Biochemist: Which surface does this nanobody cover on its target, the Gp16 family phage-associated protein from Paraburkholderia?

The target sequence is: MPLKTLEEVREEFNRYGVSVSSWANQHRIPRNIVSGVLQGRLKGKRGHAHNAAVLLGLKDGVVNREDAHGPASDEVQAEKNG

The starting nanobody is: QVQLVESGGGMVQPGGSLRLSCAASGFTFSLYSMSWVRRAPGKGPEWVSVISASGSNTLYADSVKGRFTISRDNAKNTLYLQMNSLKPEDTALYYCARGEPLGRRLDYWGQGTQVTVSS

Predicted structure:
């Protein structure tokens, strides 16, 4: 499955009428970090920025539930994803 | 009650063509990116192609680029895959799948339609 581009993700926020603040709150990520990822100011290497990038489909990786720690199911079993 | 129903599969000879269709219901089709995914016998799923909600952007796996064309008709709630120059390695069960909003996963799948390419 290909990664999304920043442009695609920004268009989705607009298309679905979802605010960055609402999305950030739902995923327990500070809004300014999500905004920074969406603007390309944050590379998403670790911590909340990494989690945001992975959850939005901008990056491959495993989501960490606490400040960049704790594994999430990563490379979901191939059958499950398709 | 999201439903995705594929059709148009069948048996063809190498070099032949098929057109797959996917009828969508139970959601606002025009708001979602859509993908085709295939599963060859004994193999895991392979992503084939994706089309944006508006239809303005498309991407293809390298193995099908130039031979397959994804399209959609939002007025008919239908996704298509035109498959040309088919090869034996294209033999698979082809699934229509809906893209998760603000995410990367495919959240709903159809039952699949079988495509068999053999001489």
């Amino acid at each position: 499955m290909p990664l999304k581009t920043l442009e695609e993700v920004r268009e989705e926020f607009n298309r679905y009428g979802v605010s960055v603040s609402s999305w950030a709150n739902q995923h327990r990520i500070p809004r300014n970090i999500v905004s920074g990822v969406l603007q390309g100011r944050l590379k998403g290497k670790r911590g909340h920025a990494h989690n945001a990038a992975v959850l939005l489909g901008l990056k491959d990786g495993v989501v960490n539930r606490e400040d960049a720690h704790g594994p999430a199911s990563d490379e979901v079993q191939a059958e499950k994803n398709g | 009650q999201v439903q995705l129903v594929e059709s148009g599969g069948g048996m063809v000879q190498p070099g032949g063509s098929l057109r797959l269709s996917c009828a969508a219901s139970g959601f606002t089709f025009s708001l979602y990116s859509m993908s085709w995914v295939r599963r060859a016998p004994g193999k895991g799923p392979e992503w084939v192609s994706v089309i944006s909600a508006s239809g303005s952007n498309t991407l293809y796996a390298d193995s099908v680029k130039g031979r397959f064309t994804i399209s959609r008709d939002n007025a008919k709630n239908t996704l298509y895959l035109q498959m040309n120059s088919l090869k034996p390695e294209d033999t698979a069960l082809y699934y229509c799948a809906r893209g998760e909003p603000l995410g990367r996963r495919l959240d709903y799948w159809g039952q699949g339609t079988q495509v068999t390419v053999s001489s």

Structural biologist: It covers the target's N-terminal stretch, Met1 to Lys4, and a largely helical patch that includes Phe13, Arg15, Tyr16 and Trp23. Numbering runs sequentially along each chain, without an antibody scheme. All structures and outcomes here are computed, so experiments could tell a different story.

Biochemist: The starting design is our incumbent, the one to beat. What does changing its Ser30 to Trp in CDR1 do?

Structural biologist: The predicted effect is neutral, so the incumbent stays. Serine only grazes the target's Arg15, and tryptophan finds no lasting partner. Its large ring apparently has nothing to lie against.

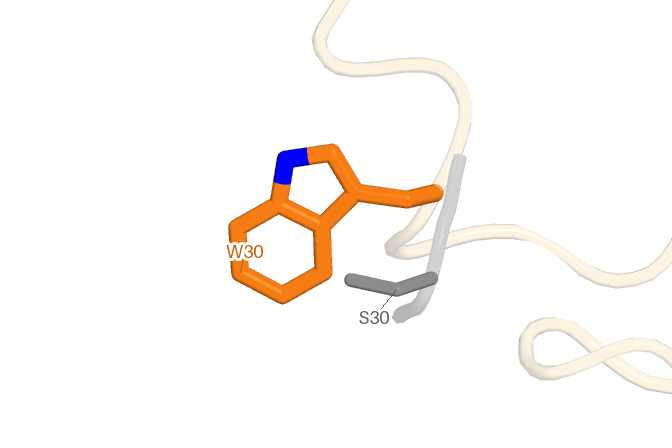
Binder Ser30 to Trp, old side chain gray and new orange, with no target residue (blue in other close-ups) near enough to draw. Here and below, any dashes link polar atoms that lie close in one sampled model; the description keeps to bonds found in a majority of the models.

Biochemist: And Gly103 to Thr, in CDR3?

Structural biologist: The modelled interaction is about the same, and the change is not kept. Either residue makes a backbone hydrogen bond with the target's Lys4, although the binder's Glu100 loses its own bond to that lysine. There seems to be room for a small side chain.

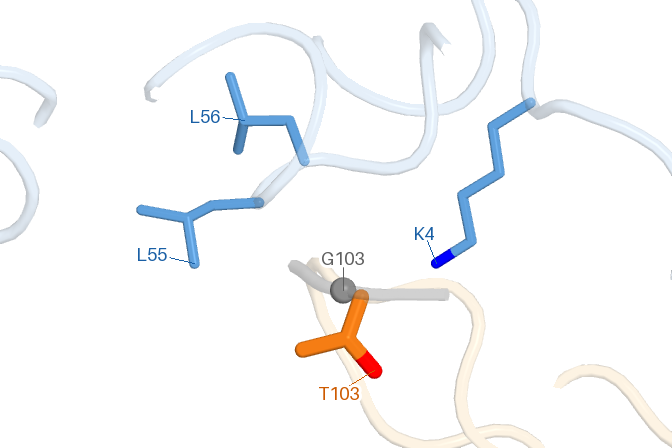
Binder Gly103 to Thr, with target Lys4, Leu55 and Leu56.

Biochemist: What about Leu31 to Glu in CDR1, with Arg104 to Gly in CDR3?

Structural biologist: The predicted effect is negative, and the mutant cannot be placed reliably. In the incumbent, Leu31 rests against target Arg15, while Arg104 touches target Met1, Leu3 and Gly57 and forms a salt bridge with Asp60. Losing either side chain could be responsible.

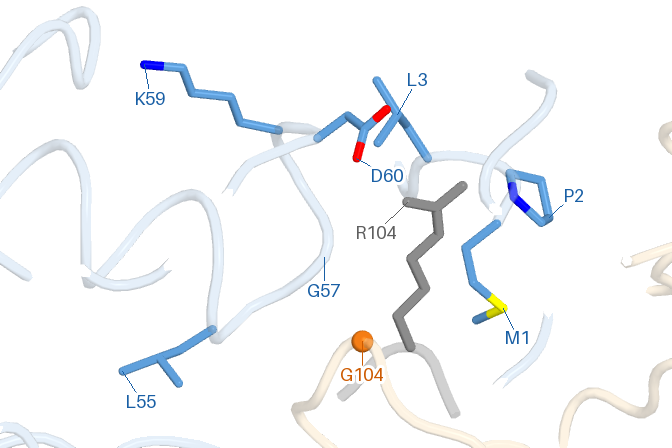
Binder Arg104 to Gly, with target Met1, Leu3, Gly57 and Asp60.

Biochemist: Suppose CDR3 takes Leu102 to Tyr and Leu106 to Met.

Structural biologist: The modelled interaction gets weaker, with no dependable binding geometry. Leu102 normally nestles among the target's Glu12, Phe13, Val18 and Trp23, and Leu106 lies against its Met1. Tyrosine may be too bulky for that mostly hydrophobic patch, though the methionine could also contribute.

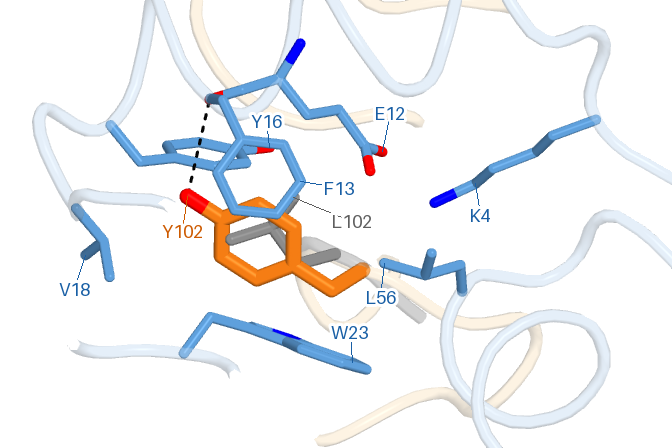
Binder Leu102 to Tyr, with target Glu12, Phe13, Val18 and Trp23.

Biochemist: How does Tyr32 to His in CDR1 fare alongside Leu102 to Glu?

Structural biologist: Its predicted effect is negative, and its placement is uncertain. Tyr32 only brushes the target's Tyr16, so I suspect the glutamate more. Burying a charge beside target Phe13 and Trp23 should be costly.

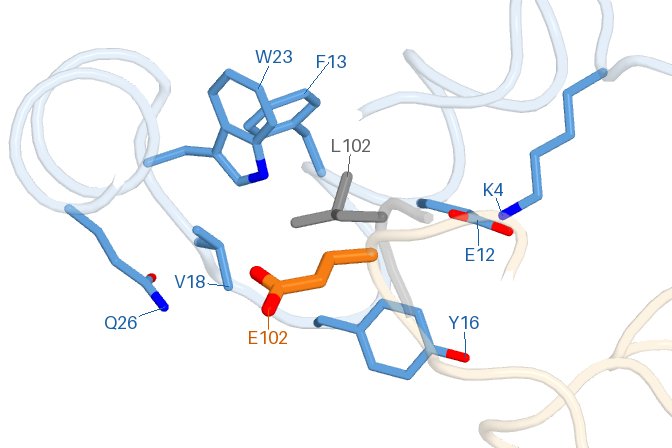
Binder Leu102 to Glu, overlaid on the incumbent's pose, near target Phe13, Tyr16, Val18 and Trp23.

Biochemist: And Leu102 to Glu paired with Ala53 to Leu, in CDR2?

Structural biologist: Again the modelled interaction weakens, without a convincing arrangement. Ala53 has only a glancing contact with target Arg15. The glutamate shared by these two mutants suggests that position 102 needs a hydrophobic side chain, although neither isolates it.

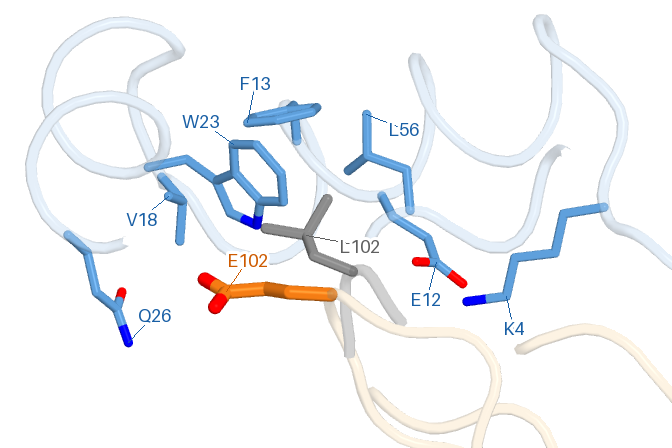
Binder Leu102 to Glu, overlaid on the incumbent's pose, near target Phe13, Val18, Trp23 and Leu56.

Biochemist: What happens with Gly103 to Asp and Arg105 to Lys?

Structural biologist: This CDR3 pair has a negative predicted effect and leaves the docking unsettled. Arg105 has no stable target contact, and lysine preserves its charge. Aspartate may be the problem, bringing a carboxylate near the target's Leu55 and Leu56, but that is an inference.

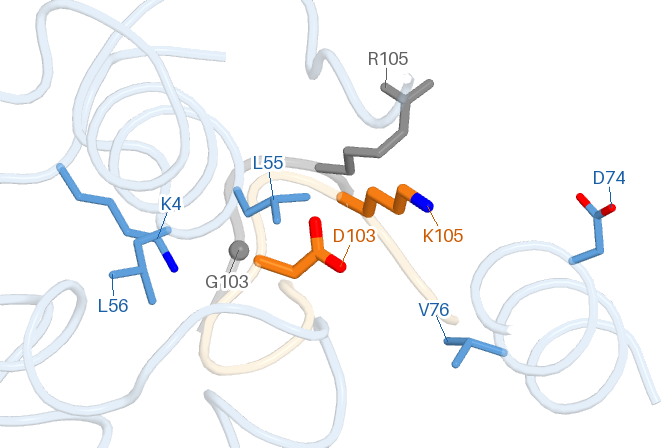
Binder Gly103 to Asp and Arg105 to Lys, with target Lys4, Leu55, Leu56 and Asp74.

Biochemist: What about Arg104 to Pro alone?

Structural biologist: The predicted effect is positive, and this becomes the incumbent. Proline gives up arginine's contacts, including the hydrogen bond to target Met1 and the salt bridge to Asp60, and sits against target Leu55. The binder's Leu102 also gains a backbone hydrogen bond with target Trp23. Proline restricts the backbone, so it may hold CDR3 in a shape worth more than the lost charge pair.

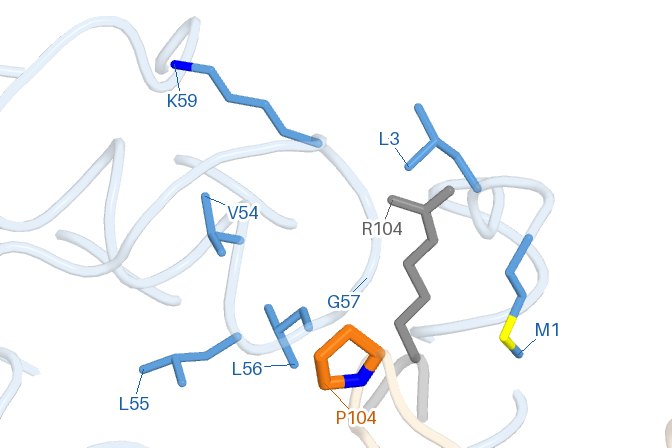
Binder Arg104 to Pro, with target Met1, Leu3, Leu55 and Gly57.

Biochemist: With that proline in place, what does Glu100 to Asp do?

Structural biologist: It makes the modelled interaction weaker. Both residues carry the same charge and make a backbone hydrogen bond with target Lys4, so the contacts don't explain why the shorter side chain does worse.

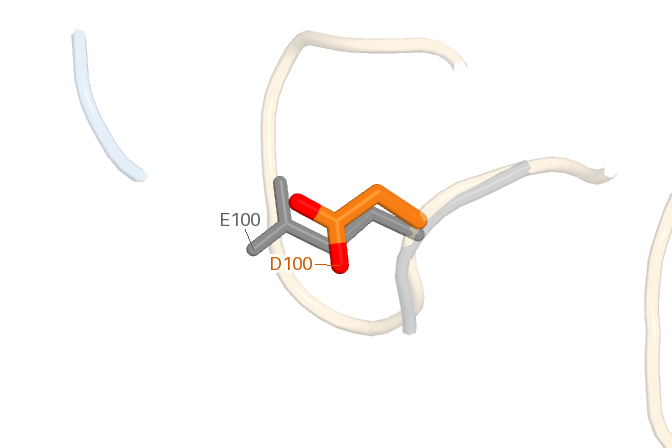
Binder Glu100 to Asp, with no target residue near enough to draw.

Biochemist: Back in CDR1, how about Leu31 to Asp and Tyr32 to Val?

Structural biologist: The predicted effect is strongly negative, and no trustworthy complex emerges. The incumbent's Leu31 lies along target Arg15, and its Tyr32 now presses against target Tyr16. The smaller replacements probably cover those side chains poorly, even though aspartate could in principle pair with arginine.

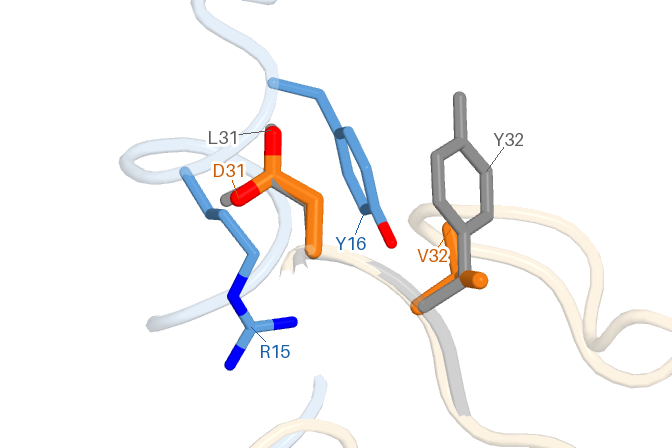
Binder Leu31 to Asp and Tyr32 to Val, overlaid on the incumbent's pose, beside target Arg15 and Tyr16.

Biochemist: And Glu100 to His with Pro104 to Trp?

Structural biologist: The modelled interaction gets much weaker, and the new contacts cannot be read with confidence. Glu100 bonds with target Lys4, and Pro104 meets target Leu55. Replacing both removes a negative charge and a backbone restraint while adding bulk, any of which might matter.

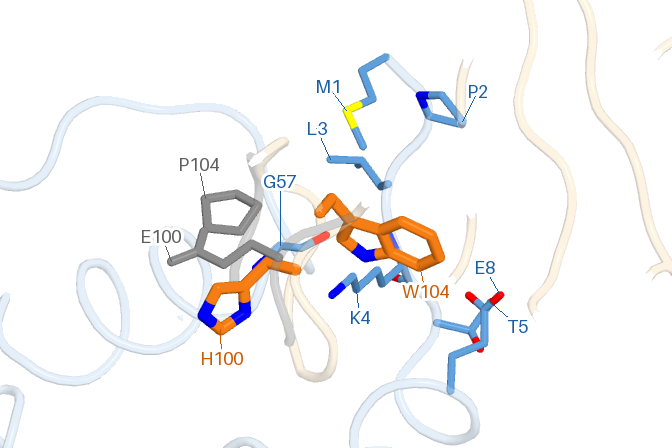
Binder Glu100 to His and Pro104 to Trp, overlaid on the incumbent's pose, near target Met1, Leu3, Lys4 and Glu8.

Biochemist: What comes of Gly103 to Phe with Pro104 to Met?

Structural biologist: A large negative predicted effect, with no settled placement. Two compact residues, beside target Lys4 and Leu55 respectively, become large ones. Crowding or a looser loop could explain it.

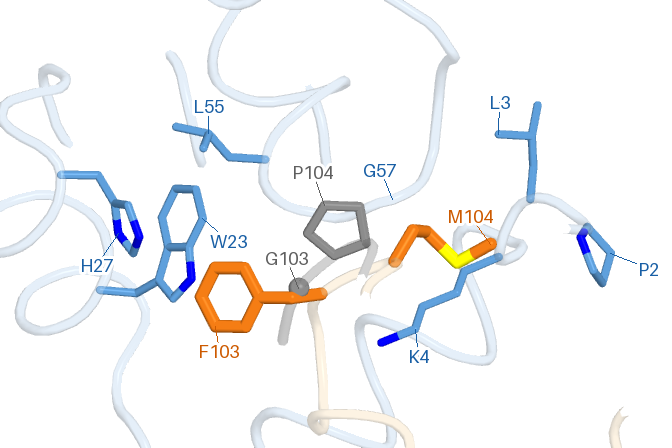
Binder Gly103 to Phe and Pro104 to Met, overlaid on the incumbent's pose, near target Lys4, Trp23 and Leu55.

Biochemist: How about Pro104 to Leu and Leu106 to Tyr?

Structural biologist: Here too the modelled interaction is far weaker and the geometry doubtful. Leucine could offer target Leu55 a hydrophobic surface, but lacks proline's constraining ring. Tyrosine might also fit poorly where Leu106 meets target Met1, so the blame cannot be assigned.

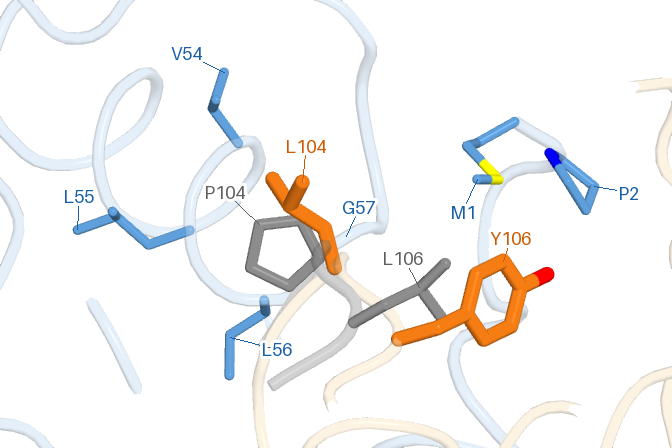
Binder Pro104 to Leu and Leu106 to Tyr, with target Met1, Pro2 and Leu55.

Biochemist: What does Asn57 to Ser in CDR2 do, together with Gly103 to Ser?

Structural biologist: The modelled interaction gets stronger, and both changes enter the incumbent. Ser57 hydrogen-bonds to target Thr5, where asparagine had no steady partner, and Ser103 keeps the backbone bond with target Lys4. The nanobody shifts, bringing its Ser52 and Ala53 to target Glu8 and its Leu59 to Lys4, while its Tyr32 and Leu106 ease away from target Tyr16 and Met1. Closer CDR2 engagement may explain the gain, but neither change can take sole credit.

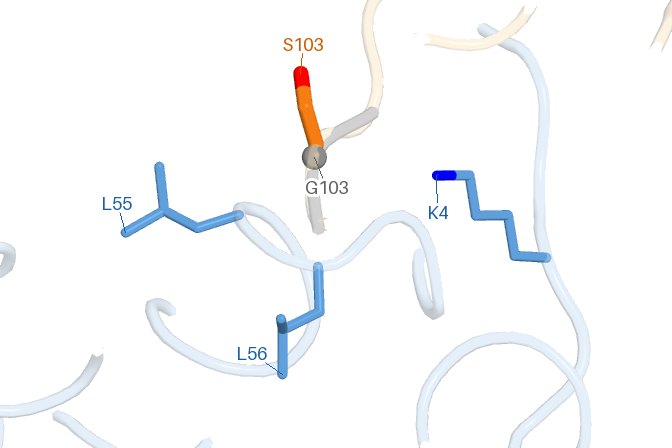
Binder Gly103 to Ser, with target Lys4, Leu55 and Leu56.

Biochemist: And Tyr32 to Asp on that background?

Structural biologist: The predicted effect is negative. Aspartate gains a hydrogen bond to target Tyr16, which the tyrosine only skims in this pose. Perhaps that bond fails to repay the cost of stripping water from a carboxylate.

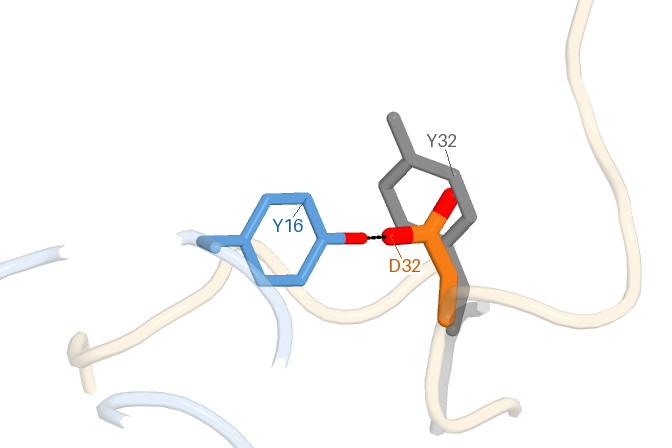
Binder Tyr32 to Asp, beside target Tyr16.

Biochemist: What about Ala53 to His, with Ser103 to Gly?

Structural biologist: That pair is positive in the predictions and becomes the incumbent. His53 leans on target Arg15 and hydrogen-bonds to it, replacing alanine's backbone bond with Glu8. Gly103 retains the bond with target Lys4. The pose shifts again: binder Tyr32 and Leu106 regain their packing, while Ser52 leaves target Glu8 and Leu59 leaves target Lys4 and Thr5. Histidine's contacts are a plausible cause, though glycine may help too.

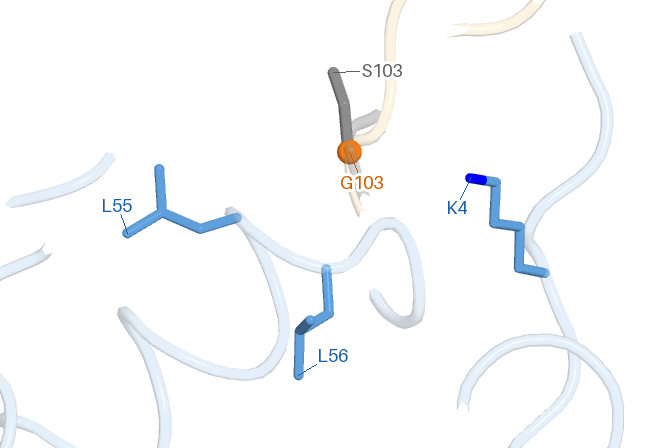
Binder Ser103 to Gly, with target Lys4, Leu55 and Leu56.

Biochemist: And Leu31 to Pro with Gly103 to Ala?

Structural biologist: The modelled interaction becomes much weaker. Yet Pro31 keeps the backbone bonds with target Arg15 and Tyr16 and lies against both, while Ala103 still bonds with target Lys4. The contacts do not account for this loss.

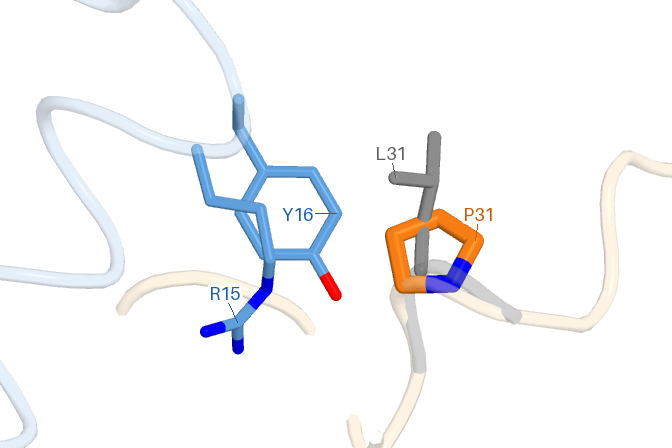
Binder Leu31 to Pro, beside target Arg15 and Tyr16.

Biochemist: Which design comes out best overall?

Structural biologist: The one carrying Ala53 to His, Asn57 to Ser and Arg104 to Pro. Its predicted interaction is far stronger than the starting design's, and its interface is modelled with confidence.

Its sequence is: QVQLVESGGGMVQPGGSLRLSCAASGFTFSLYSMSWVRRAPGKGPEWVSVISHSGSSTLYADSVKGRFTISRDNAKNTLYLQMNSLKPEDTALYYCARGEPLGPRLDYWGQGTQVTVSS

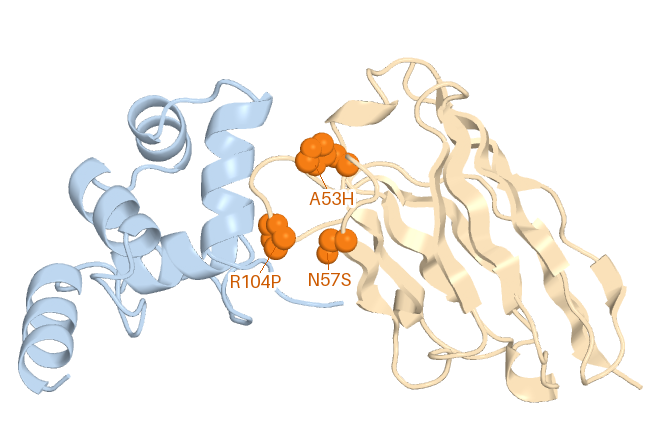
The whole final complex, target pale blue and binder pale orange, with side chains that differ from the start as orange spheres.

Biochemist: So what does this target want from a binder?

Structural biologist: The predictions favor leucine at binder position 102, against the target's Phe13, Val18, Trp23 and Leu56. Around it, they favor Glu100 and a small residue at 103, both making backbone bonds with target Lys4, and proline at 104. Neither Pro104 nor Ser57 holds a steady target contact in the final complex, so the proline's value may lie in loop shape.

Target Arg15 is covered by the binder's aliphatic Leu31 and hydrogen-bonding His53, and target Tyr16 by the rings of binder Tyr32 and Pro101. The binder's hydrophobic Trp47, Leu59 and Leu106 cover the target's Met1 and Pro2.

The predictions argue against aspartate at binder positions 32 and 100. Less certainly, because the changes come in pairs, they disfavor acids or proline at 31, glutamate or tyrosine at 102, aspartate or phenylalanine at 103, and larger residues in place of Pro104.